Client: The target is an ABC transporter from Actinomyces: MLEVIDAQRRYRGGRGTGPVSLTVSAGEVLGVVGPNGAGKTTLFDALCGVGDLHAGIVRLDGRELGRRLPAELCGFLPEQSRLFPQLTALQACRFEAAMRRLEMEEDALGEHLTRFGCAGFRDTEVRRLSQGMTRRLGIACAFLGAPRVVVLDEPLNGLDVEGVLLFRRVLADYLDGGGMALMSSHILSVLDEVCERVILLKDGLVAATVDVPAGGAERAYLEVFGR

The starting minibinder is: MKLSKEEIELQKKVFKQADPKLVYEIVLGMDLSKEVVRKVKILLWMYQNNEEDYDEIEKLTKFSEDDYKKQKEVIEKIIKKLNS

Co-folded model of the target and the binder:
């Protein structure tokens, strides 16, 4: 189980996130919902991306990890691609493996890219990829090495129908293996399909935590942010 | 150990000019800790995209003694390639 306890990352002027507390069980996707500026990106970056928390604790299976998840335990897909335009898809994937200390041979990286629908452009530079291809590559990088936790900011942006189906299969397989996920989406019906719970962020704080039967995330959003 | 202000300014200048493919090759050719690889990747991206966050840069330029030496070696290798 992932535990985030009184997590804070605030910038000058008060924007950012925290204090935020949340948990994610093995095999669970926790949805994170809120308007732009609610603190989602800051929270995700502090856990798994750029930097770390200014205050609070990350704990995994009762073990205190400190102010962030170590890179080898977390895959991260930011909303805006942070892949280097000059690298090929394979090179970008290998750079991610190196950051996580995954000792993967090129053949194993190639097989990973194939599984994530990236085989057709593995030798193509990121700057030449479509938005959908870039998103698929970002997803492939986030799931590389089957990390204990993935943090996914708008993973469906730019995907066609085939890419959405691939993502759903990959996520389902990851969760069946006991993986834990944090996921944002502005497509609230997607959260209703894959999440048992969502948190609603407002001004960097948890405004609500709700159980999400089909249709529940949209209703909860309207209750907090509609009017 | 942290980089001095002068070392941070040199790093900024070097990363703004460097080809990420060159940095990728240097990083993978060295025996670097995961923390050095992570910090190099993040700093390179921040500087090349003008997404500089000074609080994060300060944290990203603090290293163990061994990692500090490796970080300086990465910068030196990039400079050597840029000048060749």
């Amino acid at each position: 189980m992932l535990e985030v306890i009184d997590a804070q990352r605030r910038y000058r002027g008060g924007r950012g996130t925290g204090p935020v507390s949340l948990t994610v069980s093995a095999g669970e996707v926790l949805g994170v919902v809120g308007p732009n500026g609610a603190g989602k990106t800051t929270l995700f970056d502090a856990l798994c991306g750029v930097g770390d928390l200014h205050a609070g604790i990350v704990r995994l299976d009762g073990r205190e990890l400190g102010r962030r998840l170590p890179a080898e335990l977390c895959g991260f897909l930011p909303e805006q691609s942070r892949l280097f335009p000059q690298l090929t898809a394979l090179q970008a994937c290998r750079f991610e493996a190196a950051m996580r200390r995954l000792e993967m041979e090129e053949d194993a990286l190639g097989e990973h890219l194939t599984r994530f629908g990236c085989a057709g452009f593995r030798d193509t530079e990121v700057r030449r990829l479509s938005q959908g291809m870039t998103r698929r590559l970002g997803i492939a990088c986030a799931f590389l090495g089957a990390p204990r936790v993935v943090v996914l900011d708008e993973p469906l942006n730019g995907l066609d129908v085939e890419g959405v189906l691939l993502f759903r299969r990959v996520l389902a397989d990851y969760l069946d293996g006991g993986g834990m996920a944090l996921m944002s989406s502005h497509i609230l019906s997607v959260l209703d399909e894959v999440c048992e719970r969502v948190i609603l962020l407002k001004d960097g704080l948890v405004a609500a935590t709700v159980d999400v039967p089909a249709g529940g995330a949209e209703r909860a959003y309207l209750e907090v942010f509609g009017r | 150990m942290k980089l001095s202000k002068e070392e941070i300014e040199l790093q900024k200048k070097v990363f703004k000019q460097a080809d990420p493919k060159l940095v990728y090759e240097i990083v993978l050719g060295m025996d670097l800790s995961k923390e050095v690889v992570r910090k190099v990747k993040i700093l390179l991206w921040m500087y090349q995209n003008n997404e500089e966050d000074y609080d994060e840069i300060e944290k990203l330029t603090k290293f163990s003694e061994d990692d500090y030496k490796k970080q300086k070696e990465v910068i030196e290798k990039i400079i050597k390639k840029l000048n060749s």

Consultant: All structures and binding effects here are a model's predictions, plausible but unmeasured.

Client: I only have budget for variants that improve binding. Does K41R/I42L qualify? In binder helix 3, K41 touches target F95 and M99 and salt-bridges E96, while I42 touches target V50.

Consultant: It doesn't; predicted binding drops sharply. The model finds no reliable placement for the binder, so contacts cannot explain the loss, and neither swap can be blamed alone.

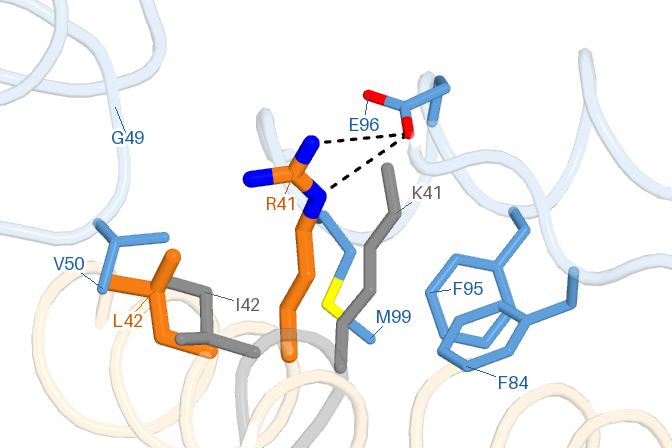
K41R/I42L near target V50, F95, E96 and M99, with old side chains gray, new ones orange and target residues blue. Each close-up shows one of several predicted models, with close polar atoms joined by dashes; some don't hold up in repeat predictions, and the text doesn't count them.

Client: Binder K59, in helix 4, hydrogen-bonds to target H54 and sits near R9. Suppose K59D were present. Would this be a poorer binder?

Consultant: No, a far better one in the prediction, and it becomes the running best. D59 salt-bridges target R9, so repulsion probably gives way to attraction.

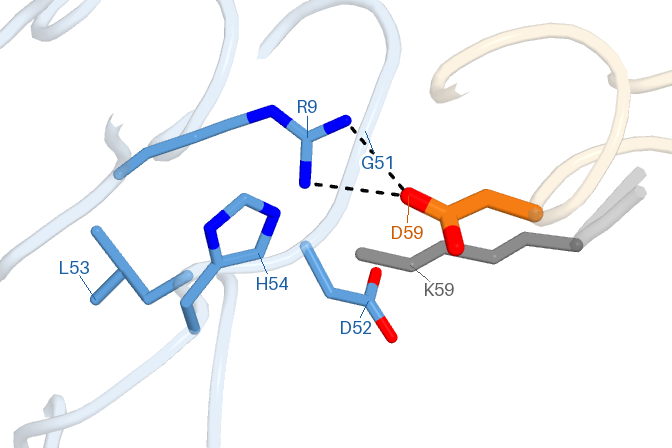
K59D near target R9, D52 and H54.

Client: In that helix, Y54 touches target R12, while E56 contacts target Y11 and V50 near the acidic D45. Summarise the binding consequence of Y54E/E56D.

Consultant: Enhanced predicted binding, so both swaps carry forward. E54 salt-bridges target R12, and the shorter D56 pairs with target R9, no longer close to D45. Better charge matching is the likely reason, though either swap could be responsible.

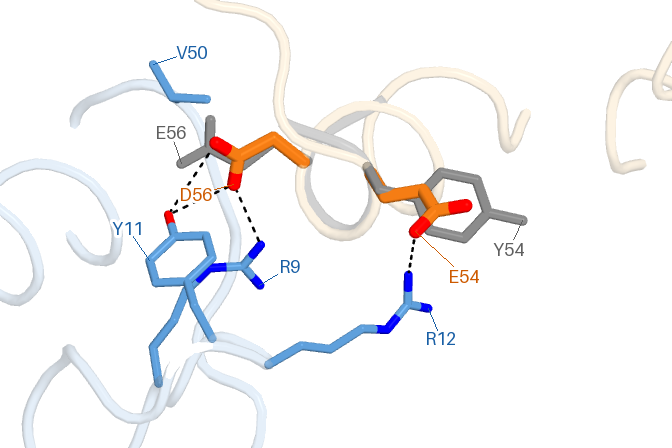
Y54E/E56D near target R9, Y11, R12 and V50.

Client: Binder W45, in helix 3, rests against target R82 and F84. Does W45Y represent an improvement?

Consultant: No; modelled binding is about the same, so W45 stays. Tyrosine keeps both contacts, suggesting that a smaller aromatic ring suffices.

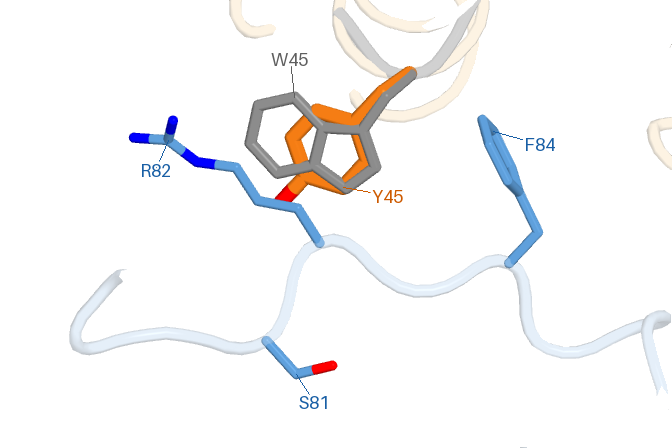
W45Y near target R82 and F84.

Client: Binder K34, also in helix 3, salt-bridges target E72 and touches R101. Does K34W earn a place in my budget?

Consultant: It doesn't; predicted binding is flat. Tryptophan lies against target A71 and R101, perhaps making up for the lost salt bridge, or perhaps that bridge contributes little.

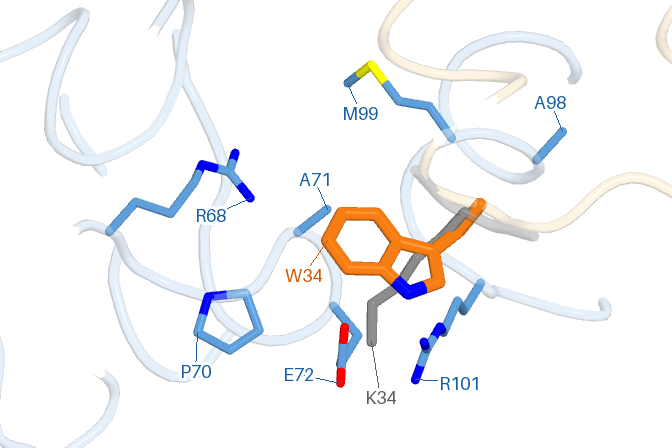
K34W near target A71, E72 and R101.

Client: One turn along, binder V37 nestles against target A98 and M99. Would V37L make a poorer binder?

Consultant: Yes, a far poorer one, as modelled. Leucine keeps target M99 but loses A98. This hydrophobic spot seems to fit compact valine better than a longer side chain.

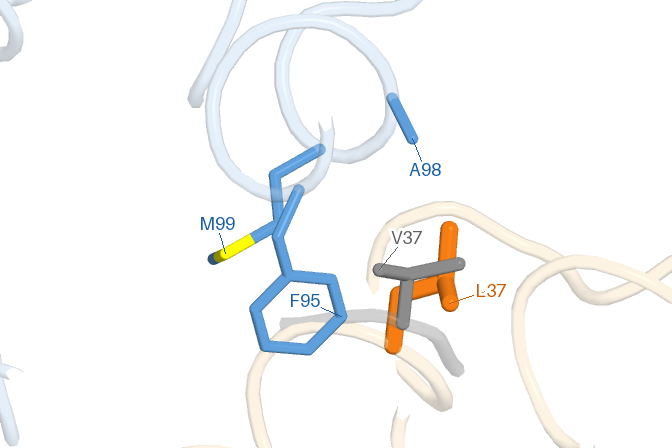
V37L near target F95, A98 and M99.

Client: Binder L44, in helix 3, leans on target F84. Summarise what L44F does to binding.

Consultant: Greatly reduced binding is predicted. Phenylalanine still meets target F84, while binder K21 trades target L87 for a salt bridge with E125. The bulkier ring may shift how the binder sits.

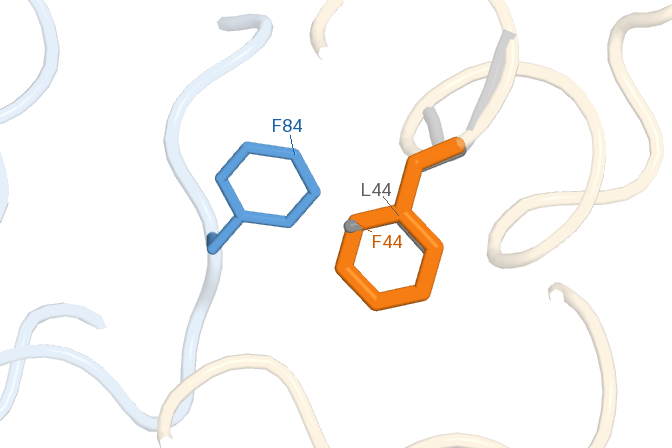
L44F near target F84.

Client: Binder Y24, in helix 2, touches target L87, Q91, R94 and F95, and binder loop residue L32 hydrogen-bonds through its backbone to target R101. Is Y24N/L32P an improvement?

Consultant: No, a large predicted regression. P32 keeps the backbone bond, but N24 reaches only target F95 and M99. Losing the broad aromatic surface probably hurts, although proline may contribute too.

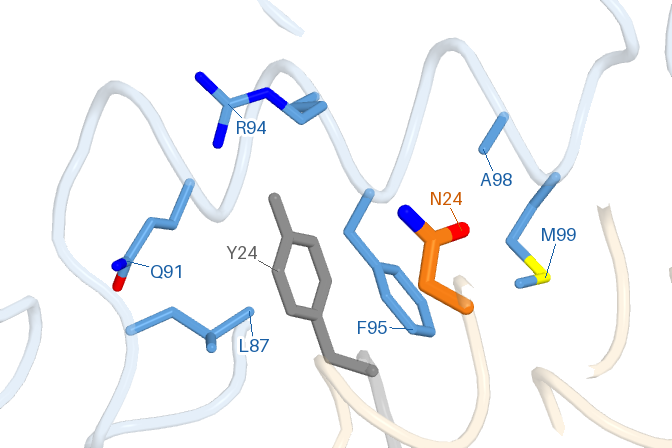
Y24N near target L87, Q91, R94 and F95.

Client: Binder K21, in helix 2, lies against target L87. Does K21I qualify for my budget?

Consultant: It doesn't; computed binding goes down. Isoleucine touches target Q86 instead, possibly because its short, branched chain lacks lysine's reach.

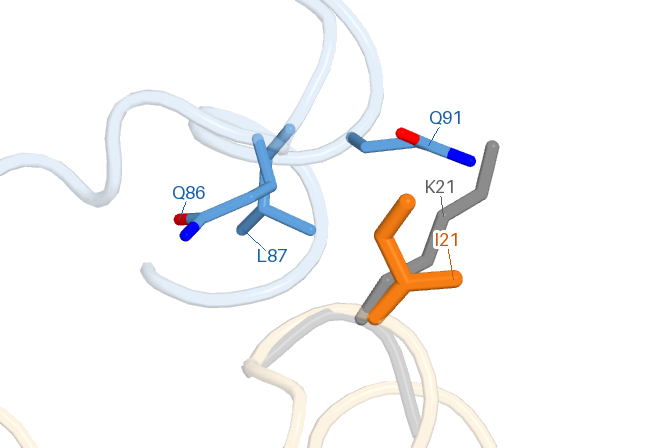
K21I near target Q86 and L87.

Client: Suppose L44I were present, changing the binder leucine that meets target F84. Would binding be poorer?

Consultant: Yes, it is expected to be far poorer. Isoleucine retains that contact, but binder V37 loses target A98 and binder R38 loses target M99. Branching nearer the backbone may unsettle helix 3, even at equal size.

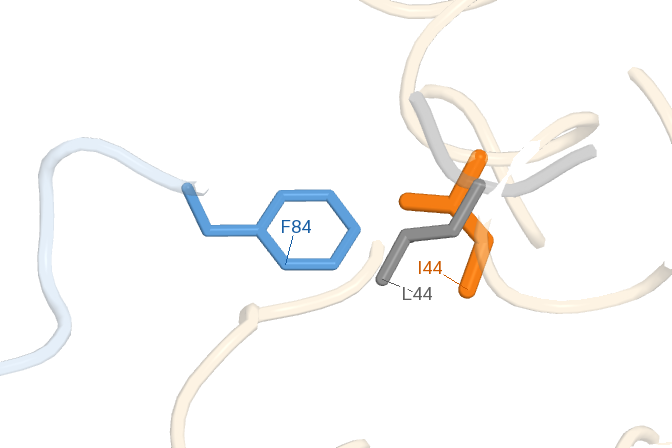
L44I near target F84.

Client: Binder L60, in helix 4, only grazes target V50. Summarise the consequence of L60Y.

Consultant: Much weaker predicted binding. Tyrosine contacts target V50 and G51 and hydrogen-bonds to the backbone of G49 and G51. These added contacts do not explain the loss.

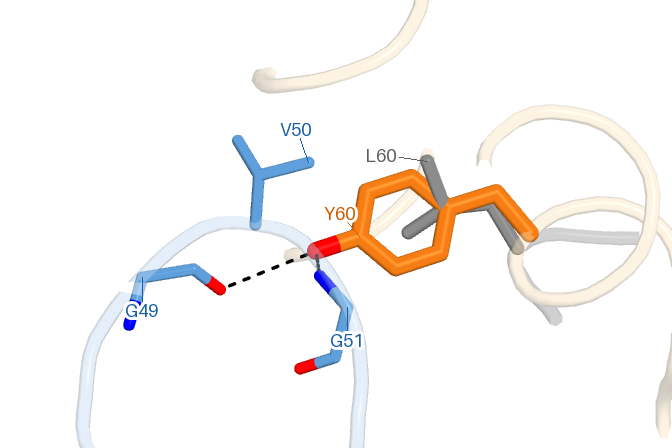
L60Y near target G49, V50 and G51.

Client: Binder K21 and L44 touch target L87 and F84, respectively. Does the K21Q/L44S variant improve binding?

Consultant: No, the model gives a regression. Both contacts persist, and binder W45 gains a hydrogen bond to the backbone of target R82. Small, polar serine probably covers target F84 less well, but its effect cannot be separated from glutamine's.

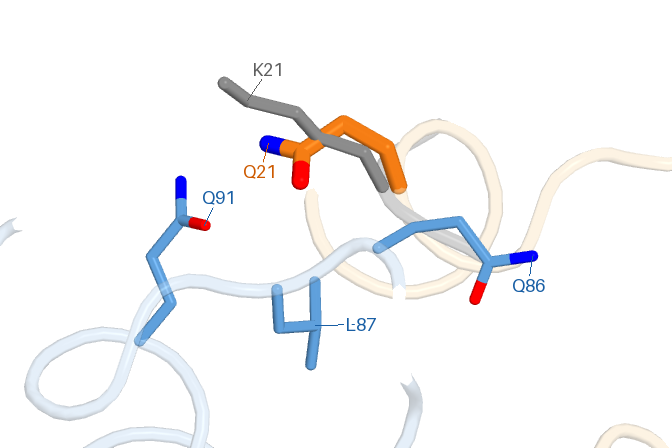
K21Q near target Q86, L87 and Q91.

Client: K34P removes the binder lysine that pairs with target E72 and touches R101. Does it qualify for funding?

Consultant: It qualifies; predicted binding goes up, and this becomes the running best. Proline touches both residues without the salt bridge, while binder D55 and D59 gain hydrogen bonds to target R9 and D52, respectively. Since tryptophan brings no gain here, proline may help by stiffening the start of helix 3.

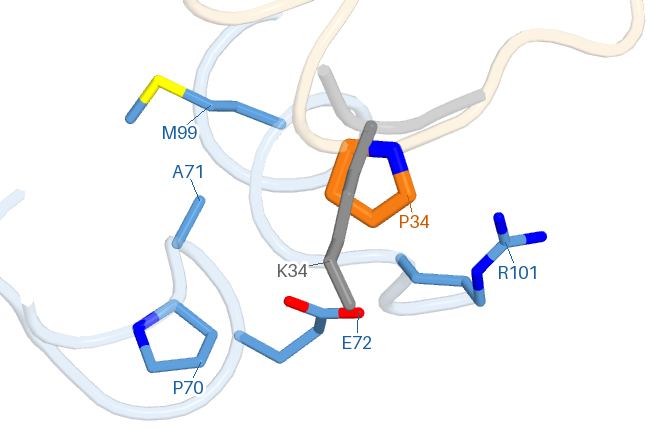
K34P near target E72 and R101.

Client: Binder P34 now meets target E72 and R101, and binder V37 meets target F95, A98 and M99. Would P34A/V37L give a poorer binder?

Consultant: Yes, a poorer one by prediction. Alanine keeps proline's contacts, but leucine loses target F95. V37L is the likelier cause, being unfavorable alone, though lost rigidity could also matter.

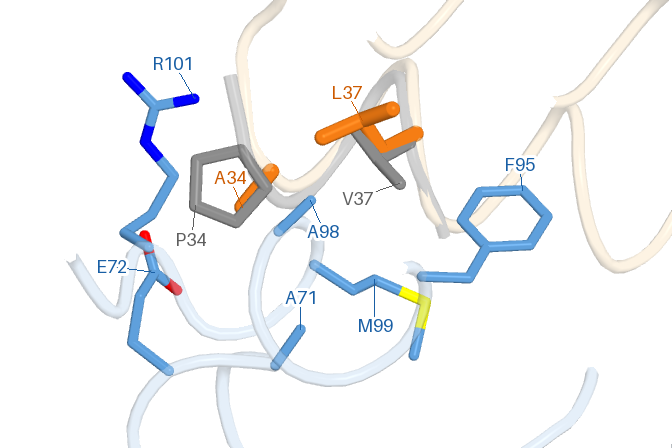
P34A/V37L near target E72, F95, A98, M99 and R101.

Client: Binder P20, in helix 2, touches target F84 and Q86, and binder loop residue D53 touches target Y11. Summarise the effect of P20V/D53M.

Consultant: Essentially unaltered binding in the model, so neither swap is kept. Valine adds target L87 as binder K21 loses it, and methionine only brushes target Y11 and R15. Both positions may be tolerant, or the effects may cancel.

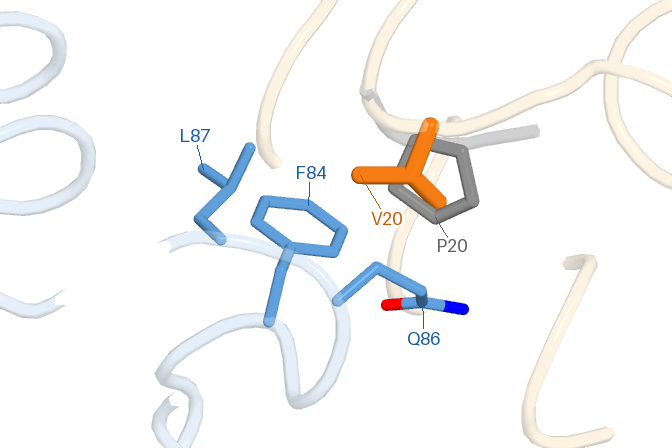
P20V near target F84, Q86 and L87.

Client: Binder L28, in helix 2, rests on target R94. Does L28W represent an improvement?

Consultant: No, a large computed regression. Tryptophan keeps target R94 and adds A98, while binder K21 loses target L87. Its bulk may displace helix 2.

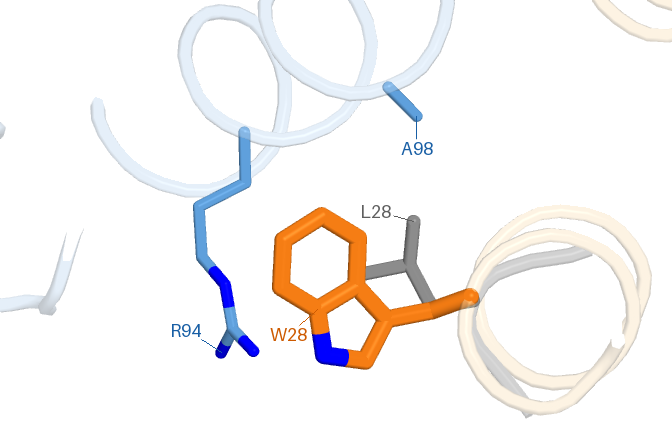
L28W near target R94 and A98.

Client: Binder V37 contacts target F95, A98 and M99, while binder D59 salt-bridges target R9 and hydrogen-bonds to the backbone of D52. Does V37L/D59Q merit my budget?

Consultant: It doesn't; predicted binding falls. Leucine again loses target F95. Glutamine keeps the backbone bond but offers target R9 only a hydrogen bond. Losing the charge may hurt, but V37L alone could account for the decline.

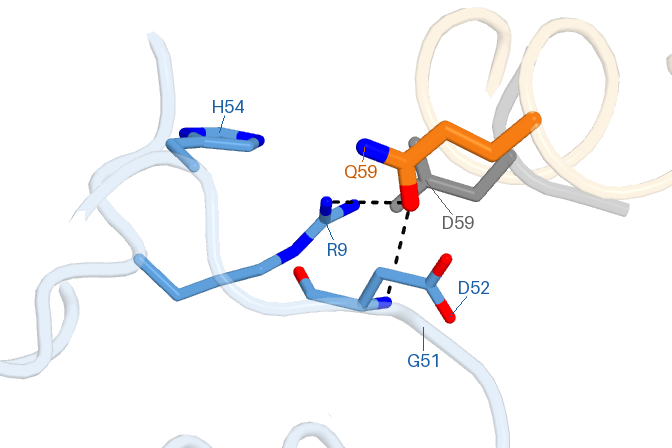
D59Q near target R9 and D52.

Client: Which design comes out best overall?

Consultant: The variant carrying K34P/Y54E/E56D/K59D, predicted to bind far better than the start: MKLSKEEIELQKKVFKQADPKLVYEIVLGMDLSPEVVRKVKILLWMYQNNEEDEDDIEDLTKFSEDDYKKQKEVIEKIIKKLNS

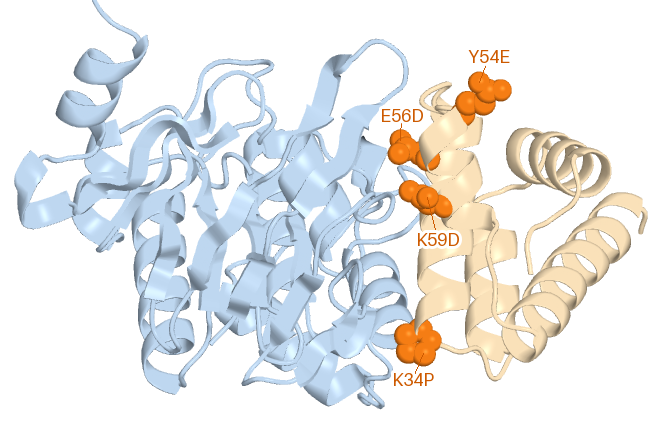
The final complex, with the target pale blue, the binder pale orange and the K34P/Y54E/E56D/K59D side chains as orange spheres.

Client: What does this target want from a binder?

Consultant: The predictions favor acidic side chains along binder helix 4, facing target R9 and R12. Aspartate at 59 has the clearest support, with E54 and D56 helping as a pair. Lysine at 59 is best avoided.

They also favor a close fit around target F84 and the helix bearing F95, A98 and M99. On the binder, that means compact valine at 37, leucine at 28 and 44, and a long side chain such as lysine at 21. Proline is preferred at 34, and either tryptophan or tyrosine serves at 45. Binder Y24, K41 and I42 look worth keeping, though that evidence comes from paired swaps.

The predictions disfavor extra bulk at binder positions 28, 37, 44 and 60, and isoleucine at 21 or 44. On this surface, even a conservative hydrophobic swap can be costly, and added contacts need not mean stronger predicted binding.